# Variants of an antibody Fv against Thioredoxin-1 of Inbricusvirus inbricus

The target is Thioredoxin-1 from Inbricusvirus inbricus, possibly a single domain of it: MTREEFDNAVAVGPKLMVRFTASWCGPCKVYGPVFDEVLDKHPEVNTLVIDADSNKELCASLGVRGLPTTMRFENGALYSTKVGSLTAGQLETILAG

The starting design is an antibody Fv, with residues numbered sequentially along each chain (H: heavy, L: light): VH: QVQLVQSGAEVKKPGSSVKVSCKASGGSILLHTISWVRQAPGQGLEWMGWILRFFGETNYAQKFQGRVIITADESSNTAYMELNSLKSEDTAVYYCAKANNRLSVDGSYITSGSLAIWGQGTMVTVSS VL: DIVLTQTPLSLPVSLGDQASISCRSSQSLLDDDGNNLLHWYLQKPGQSPKLLIYKASKRFSGVPDRFSGSGSGTDFTLKISRVEAEDLGVYFCSQTLDPSSITFGAGTKLELK

Structure prediction before any mutation:
């Protein structure tokens, strides 16, 4: 995905949750199911899962340096970035903020 | 809240076409698969196809290949299903549904695919 | 196409009964991540279908905990611990393992004796 394509997805609104991951990332394997379970219950929220190895230029342009990383976008703007595995409660807090 | 509102009931003659609309509110249809599912009177559910508008992808059930056209318009946040060469057995309620999916950036993967939000249905009656 | 066979096709119950509905797939519904891509819907009379259970066992938002799903691979079960009047209708299983050929079971009608 190019940076332009990503920016177009962010512009769709109203809310987008993005998870950055990689197949070699041990913590990502544990976090992924937690993220999925929370977001599967929020069909109003747009989501993207970005493989960092297949999207190195995109990740560099976004400043993604650690995995897993979760970003929330709201109405085209970055609202928050969290590095590391999150609990279901932390994800619900990000979705509510 | 995400809602899908479909166009009203239609009565059609055999050999004609129908185009049903599905307008979303409270969320975008661009990053999610929008499926069309029909149900003949007293019958089960039959999947017709889906569109993933952001990547320009469509899939059609083999039974409807060549007769169905599924499109979506970003500016109106509306999906459409057109069924051509109508026959009496096409008499059914037609539903649109928004999938509860996450997309890989390369567009090759739909994780859940469960149909989380459904439209109210559109009755299409084909009679001579 | 992946064929889904539901049994029974009709399930008469009294309110408060436990109900159990089976869905058997012609092939395994496990994906590469170990998820079973089998989902359950309820269609009440005169209404659109509604998602109850996704990925075989996960309750969708707002679904009461008296609904539970189980099974893996080819054999799946939906259980209702105590049937209420609002649970009456037709239950469908569906698979999304093949996103180019989504299929449904024939349905199980849950109805009063």
């Amino acid at each position: 995905m190019t940076r332009e394509e990503f920016d177009n997805a962010v512009a769709v609104g109203p809310k987008l949750m993005v998870r950055f991951t990689a197949s070699w990332c041990g913590p990502c394997k544990v976090y992924g199911p937690v993220f999925d379970e929370v977001l599967d219950k929020h069909p109003e929220v747009n989501t993207l899962v970005i493989d960092a190895d297949s999207n190195k230029e995109l990740c560099a342009s976004l400043g993604v340096r650690g995995l897993p990383t979760t970003m929330r976008f709201e109405n085209g703007a970055l609202y928050s970035t969290k590095v590391g595995s999150l609990t279901a409660g932390q994800l619900e807090t990000i979705l509510a903020g | 809240q995400v809602q899908l509102v479909q166009s009203g009931a239609e009565v059609k003659k055999p050999g004609s076409s129908v185009k049903v609309s599905c307008k979303a509110s409270g969320g975008s249809i661009l990053l999610h698969t929008i499926s069309w599912v029909r149900q003949a009177p007293g019958q089960g559910l039959e999947w017709m196809g889906w569109i993933l508008r952001f990547f320009g992808e469509t899939n059609y059930a083999q039974k409807f290949q060549g007769r169905v056209i599924i499109t979506a318009d970003e500016s109106s946040n509306t999906a459409y299903m057109e069924l051509n060469s109508l026959k009496s057995e096409d008499t059914a309620v037609y539903y649109c549904a928004k999938a509860n999916n996450r997309l890989s950036v390369d567009g090759s993967y739909i994780t859940s695919g469960s149909l989380a939000i459904w439209g109210q249905g559109t009755m299409v009656t084909v009679s001579s | 196409d992946i064929v889904l066979t539901q049994t029974p096709l009709s399930l008469p119950v009294s309110l408060g009964d436990q109900a159990s509905i089976s869905c058997r797939s012609s092939q395994s519904l496990l994906d590469d991540d170990g998820n079973n891509l089998l989902h359950w819907y309820l269609q009440k009379p005169g209404q659109s279908p509604k998602l109850l259970i996704y990925k075989a066992s996960k309750r969708f938002s707002g679904v009461p905990d008296r609904f539970s799903g189980s099974g893996s691979g080819t054999d799946f079960t939906l259980k209702i611990s105590r049937v209420e009047a609002e649970d009456l209708g037709v239950y469908f299983c569906s698979q999304t393992l093949d996103p180019s050929s989504i299929t449904f079971g024939a349905g199980t009608k849950l109805e009063l004796k």

Every structure and every judgment of binding below comes from computation, not from an experiment.

## 1. L:Y54D

The starting design serves as the first working design. In its light chain, Y54 is a framework residue beside CDR-L2, and its ring rests on target D40. This variant replaces it with aspartate, L:Y54D.

The variant scores level with the working design, which stays unchanged. D54 puts a negative charge near target D40, also negative. H:N100 loses its contact and hydrogen bond with D40, and L:K55 loses its salt bridge there. Those losses would suggest weaker predicted binding, so the contacts do not explain the tie.

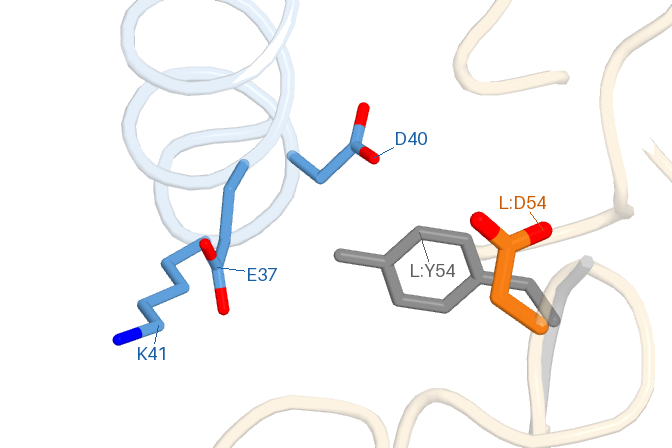
Close-up of L:Y54D with target E37, D40 and K41; the old side chain is gray, the new one orange and the target's residues blue. In every panel, a dashed line is a polar contact in that particular model; a bond that most other predictions lack is treated as absent in the text.

## 2. H:L30V and H:F54N

Two heavy-chain replacements come together. L30, in CDR-H1, sits against target V12; F54, in CDR-H2, covers target N8 and A9. H:L30V shortens the first side chain, and H:F54N exchanges an aromatic ring for a small polar group.

The pair comes out behind in the prediction, and the working design stands. Neither new residue is placed reliably, so its contacts cannot be read. A likely reason is the loss of nonpolar bulk beside A9 and V12, but the pair does not show which replacement matters more.

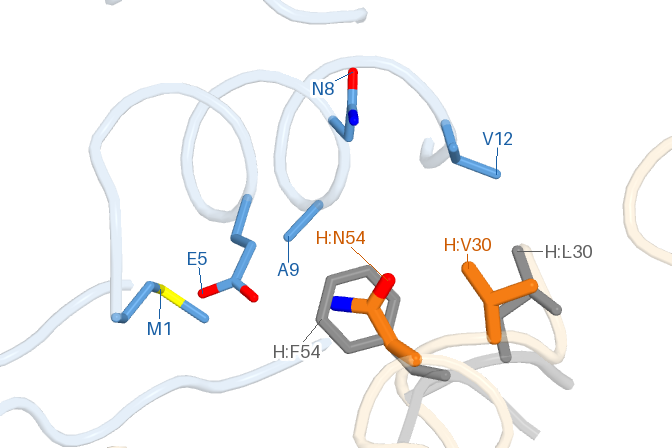
Close-up of H:F54N and H:L30V with target M1, E5, N8, A9 and V12.

## 3. H:S104Y

S104 lies in CDR-H3, where its small side chain only grazes target V49. The replacement is H:S104Y, which adds a large aromatic ring.

The variant is superior by the score and becomes the working design, now carrying Y104. The tyrosine lies against V49, and the backbone of H:V105 gains a hydrogen bond to target N55, while L:F60 gives up its contact with target P43. The gain probably reflects the larger nonpolar surface that the ring offers V49.

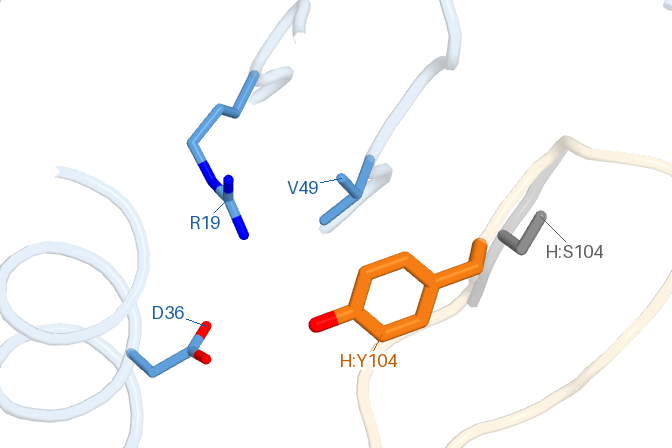
Close-up of H:S104Y with target R19, D36 and V49.

## 4. H:F54V

This variant returns to F54 in CDR-H2, which still covers target N8 and A9, and replaces it alone: H:F54V keeps the side chain nonpolar but makes it much smaller.

Computed binding is essentially unchanged, and the working design keeps F54. V54 has only a light touch on A9. Elsewhere, H:L103 gains a backbone-to-backbone hydrogen bond with target T47, and H:Y104 gains a hydrogen bond to target D36. These gains may offset the lost ring contact.

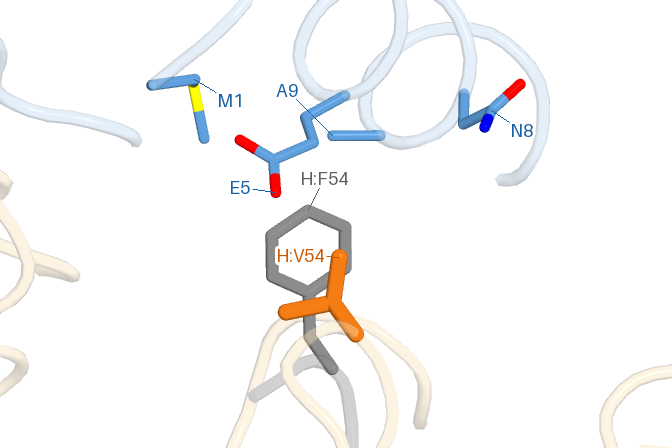
Close-up of H:F54V with target M1, E5, N8 and A9.

## 5. H:R102D

R102 sits in CDR-H3 among acidic residues. It forms salt bridges with target D36 and D40, hydrogen-bonds to the backbone of D36, and also lies against L39 and T47. H:R102D reverses its charge.

Computed binding goes down, and R102 stays. D102 now sits near D36 with the same negative charge. H:Y104 picks up a hydrogen bond and contact with target D51, and H:N101 touches T47, but H:D106 loses its contact with D51. The probable reason is plain: attraction to the acidic pair is replaced by repulsion.

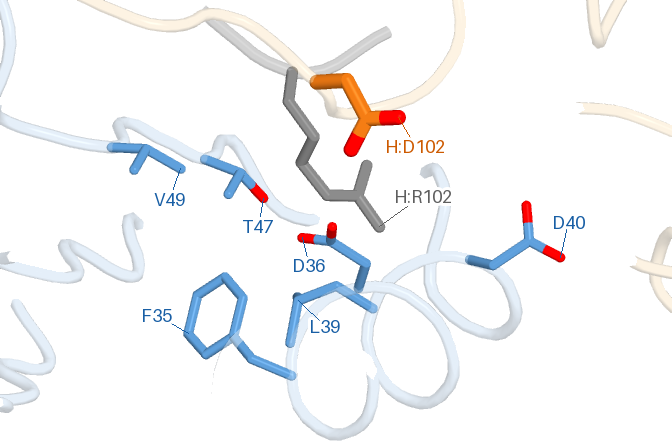
Close-up of H:R102D with target F35, D36, L39, D40, T47 and V49.

## 6. H:L31F and H:A116D

L31, in CDR-H1, rests on target V12 and N46. A116, near the end of CDR-H3, has no lasting contact with the target. The variant combines H:L31F, which brings in an aromatic ring, with H:A116D, which adds a negative charge.

The pair comes out ahead in the prediction, and both replacements enter the working design. F31 reaches A9, L16 and N46, whereas D116 only skims P43. The backbone of H:N101 gains a hydrogen bond to T47, H:R102 reaches F35, and L:F60 regains P43; H:F54 loses A9, H:V105 its bond to N55, and H:D106 its contact with D51. The wider nonpolar contact of F31 is a plausible source of the gain, though the pair does not isolate it.

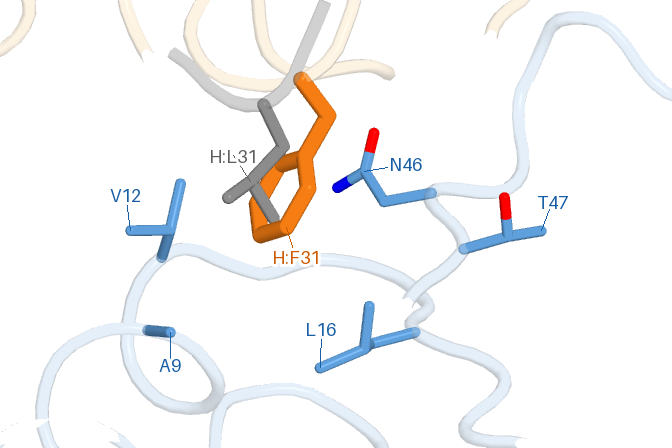
Close-up of H:L31F with target A9, V12, L16, N46 and T47.

## 7. H:I117V

I117 closes the CDR-H3 contact surface by resting on target P43. H:I117V trims this nonpolar side chain by one carbon.

The variant scores below the working design, which keeps I117. V117 makes only marginal contact with P43, although H:L103 gains contact with target L48. The shorter side chain probably fills the space beside the proline less well.

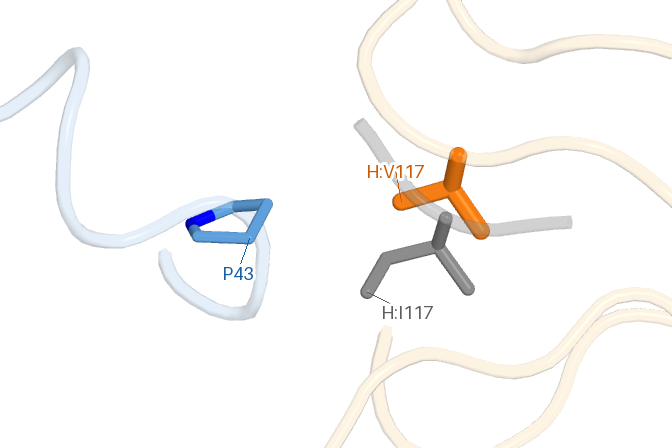
Close-up of H:I117V with target P43.

## 8. H:S28D, H:N101I and L:K58N

Three replacements arrive together. S28, in CDR-H1, lightly touches target V12, G13 and N46. N101, in CDR-H3, hydrogen-bonds through its backbone to T47. L:K58, in CDR-L2, forms a salt bridge with target E37. They become H:S28D, H:N101I and L:K58N.

By the score the variant is far inferior, and the working design is kept. D28 rests on V12, I101 retains the backbone bond, and N58 has no lasting contact; H:L30 also loses V12. Losing the charge pairing with E37 may contribute, but the three effects cannot be separated.

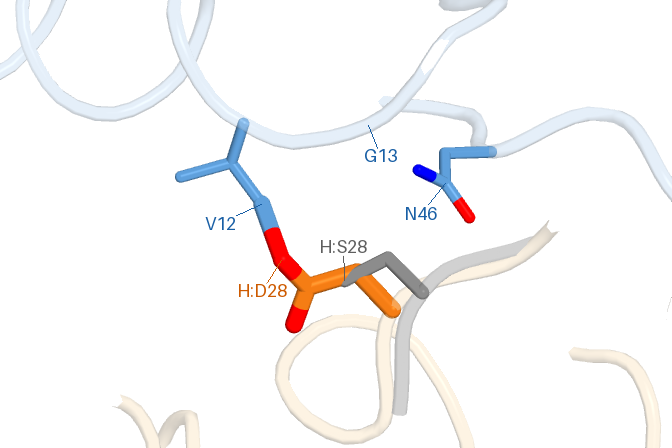
Close-up of H:S28D with target V12, G13 and N46.

## 9. H:N100Y

N100, in CDR-H3, makes light contact with target L39, D40, H42 and P43. H:N100Y puts a much larger aromatic side chain there.

Computed binding goes down, and N100 remains. This happens even though Y100 hydrogen-bonds to the backbone of L39 and D40 and lies against D40 and P43. H:F31 also gains L48, and H:F54 gains A9. In exchange, H:K98 loses its hydrogen bond to the backbone of P43, and H:R102 loses contact with F35 and L39. The added bulk may disturb these neighbors.

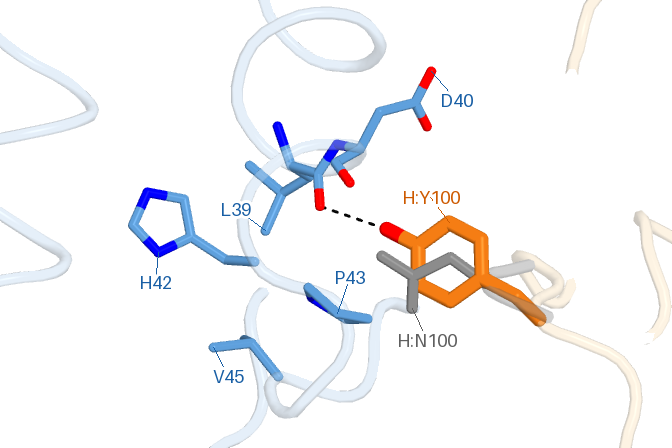
Close-up of H:N100Y with target L39, D40, H42, P43 and V45.

## 10. H:N100F and H:R102H

Two CDR-H3 positions change at once. N100 has the same light contacts as before; R102 has its salt bridges with D36 and D40, its hydrogen bond to the backbone of D36, and contacts with F35, L39 and T47. The replacements are H:N100F and H:R102H.

The variant falls far behind in the prediction, leaving the working design as it was. F100 rests on D40 and P43. H102 still touches D36 and L39 and hydrogen-bonds to D40 and T47, but both salt bridges are gone, as is the bond from H:K98 to P43. Loss of the arginine's charge pairing is a likely factor, though F100 may share the blame.

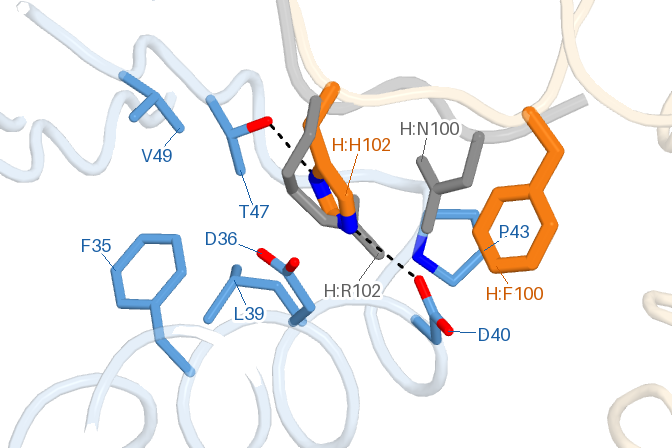
Close-up of H:R102H and H:N100F with target F35, D36, L39, D40, P43, T47 and V49.

## 11. H:L103I

L103, in CDR-H3, shares a backbone-to-backbone hydrogen bond with target V49. H:L103I keeps the side chain nonpolar and the same size but changes its branching.

The variant scores above the working design and replaces it, so I103 is carried forward. The backbone bond remains, and I103 also lies against L48. That added nonpolar contact may account for the gain.

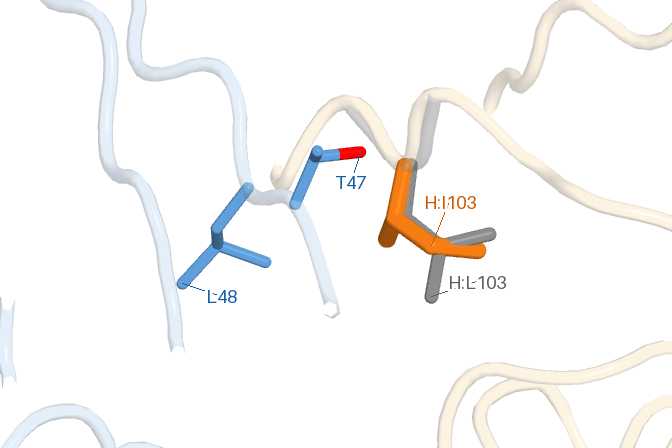
Close-up of H:L103I with target T47 and L48.

## 12. H:F31K

F31, in CDR-H1, now covers target A9, V12, L16 and N46. H:F31K replaces the ring with a long, positively charged side chain.

Computed binding drops steeply, and F31 stays. K31 keeps only V12 and N46, and the predicted pose of the binder shifts. H:K98 and H:V2 lose P43 and E44 respectively, while H:F54 and H:F55 find new contacts with A9, V12 and M1. A charged group is probably a poor match for this mostly nonpolar patch.

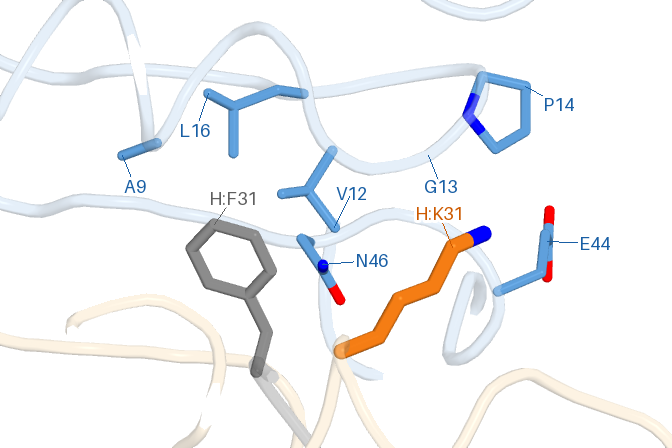
Close-up of H:F31K with target A9, V12, G13, P14, L16, E44 and N46.

## 13. H:R102Y, L:Y54M and L:F60I

This variant changes both chains. H:R102 again holds D36 and D40 by salt bridges, L:Y54 rests on D40, and L:F60, in CDR-L2, rests on P43. The replacements are H:R102Y, L:Y54M and L:F60I.

The result is far inferior by the score, and none of the three is adopted. The new side chains cannot be placed with confidence, so no contacts are described. Tyrosine lacks arginine's positive charge, which may matter beside D36 and D40, but the variant cannot divide the loss among its replacements.

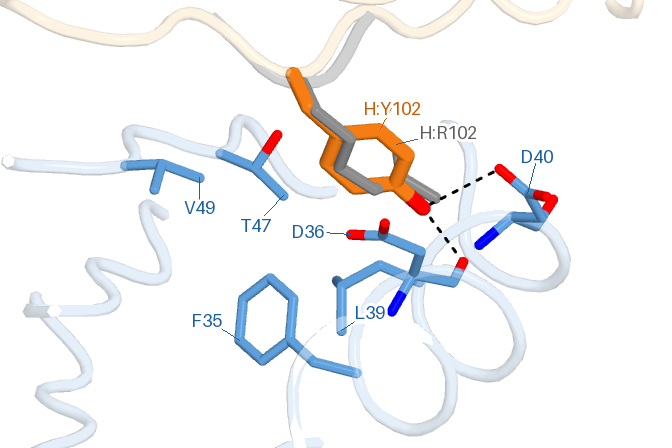
Close-up of H:R102Y with target F35, D36, L39, D40, T47 and V49.

## 14. H:L30Y, H:G107E and H:S112N

L30, in CDR-H1, rests on target V12. G107 and S112, both in CDR-H3, have no lasting target contact. The variant combines H:L30Y, H:G107E and H:S112N.

It comes out ahead in the prediction, and all three replacements join the working design. Y30 still rests on V12, while E107 and N112 remain clear of the target. H:D106 gains contact with S54 but sits near like-charged D51; H:N101 and H:Y104 lose hydrogen bonds to T47 and R19. These contacts do not explain the gain, nor show which replacement brings it.

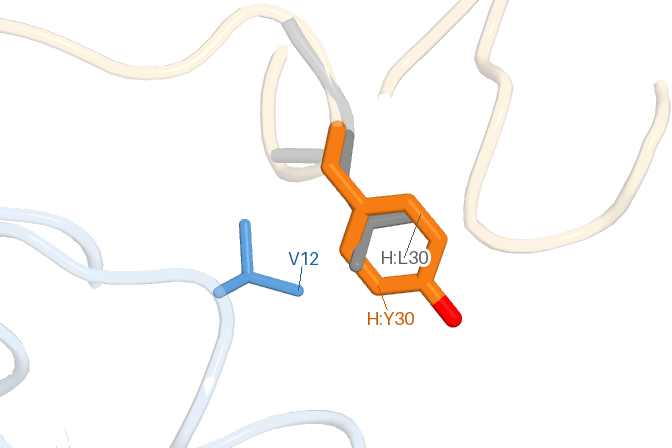
Close-up of H:L30Y with target V12.

## 15. H:F31R

F31 now touches L48 as well as A9, V12, L16 and N46. H:F31R puts a long, positively charged side chain in its place.

The variant scores far below the working design, which retains F31. R31 has no reliable placement, so its contacts stay unknown. As with lysine here, charge probably suits the nonpolar surroundings poorly.

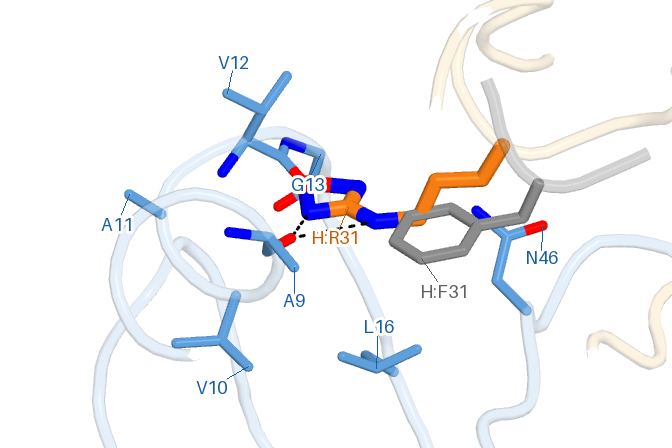
Close-up of H:F31R with target A9, V10, A11, V12, G13, L16 and N46.

## 16. H:T33P

T33 lies in CDR-H1 without lasting target contact. H:T33P replaces it with proline.

The variant is superior by the score, and P33 enters the working design. P33 does not touch the target either. L:K55 gains a salt bridge with D40, while H:D106 loses S54. Any benefit from P33 must be indirect, and the contacts do not settle how it arises.

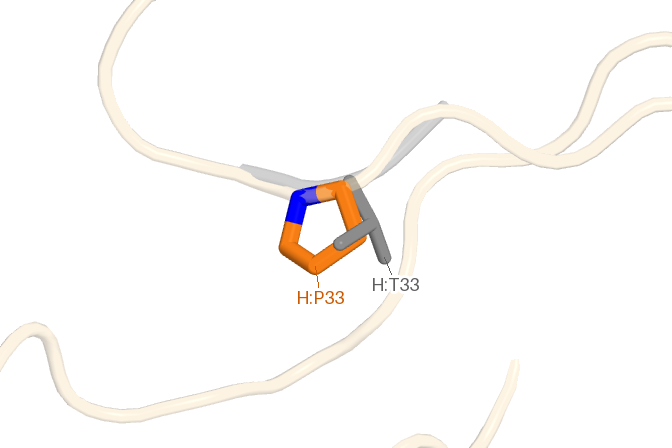
Close-up of H:T33P, with no target residue close enough to be drawn.

## Final design and what the target wants

This last variant is the best of the series, with computed binding far above that of the starting design. It carries H:L30Y, H:L31F, H:T33P, H:L103I, H:S104Y, H:G107E, H:S112N and H:A116D: VH: QVQLVQSGAEVKKPGSSVKVSCKASGGSIYFHPISWVRQAPGQGLEWMGWILRFFGETNYAQKFQGRVIITADESSNTAYMELNSLKSEDTAVYYCAKANNRIYVDESYITNGSLDIWGQGTMVTVSS VL: DIVLTQTPLSLPVSLGDQASISCRSSQSLLDDDGNNLLHWYLQKPGQSPKLLIYKASKRFSGVPDRFSGSGSGTDFTLKISRVEAEDLGVYFCSQTLDPSSITFGAGTKLELK

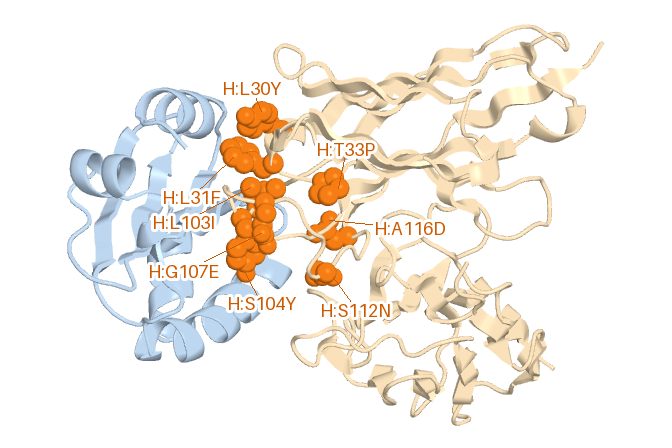
The whole final complex, with the target pale blue, the binder pale orange, and the side chains that differ from the start shown as orange spheres.

The predictions favor a binder that meets this target mainly through CDR-H1 and CDR-H3. At H:31 they favor an aromatic, nonpolar side chain against A9, V12, L16, N46 and L48; lysine and arginine each fare far worse there. Tyrosine at H:30 is compatible with V12, but its own value is unproven because it came with other replacements.

In CDR-H3, the predictions favor arginine at H:102, facing D36 and D40. Aspartate alone does worse, and histidine and tyrosine fail in combinations. They also favor isoleucine at H:103 and tyrosine at H:104, near L48 and V49, and isoleucine rather than valine at H:117 against P43. Asparagine at H:100 is preferable to tyrosine, so more contact is not always better.

Other positions are less decisive. H:F54 tolerates valine, and L:Y54 tolerates aspartate, with little predicted change. The light chain's K55, near D40, and F60, near P43, complement the heavy chain, but neither has been tested alone. The clearest things to avoid are positive charge at H:31 and negative charge at H:102.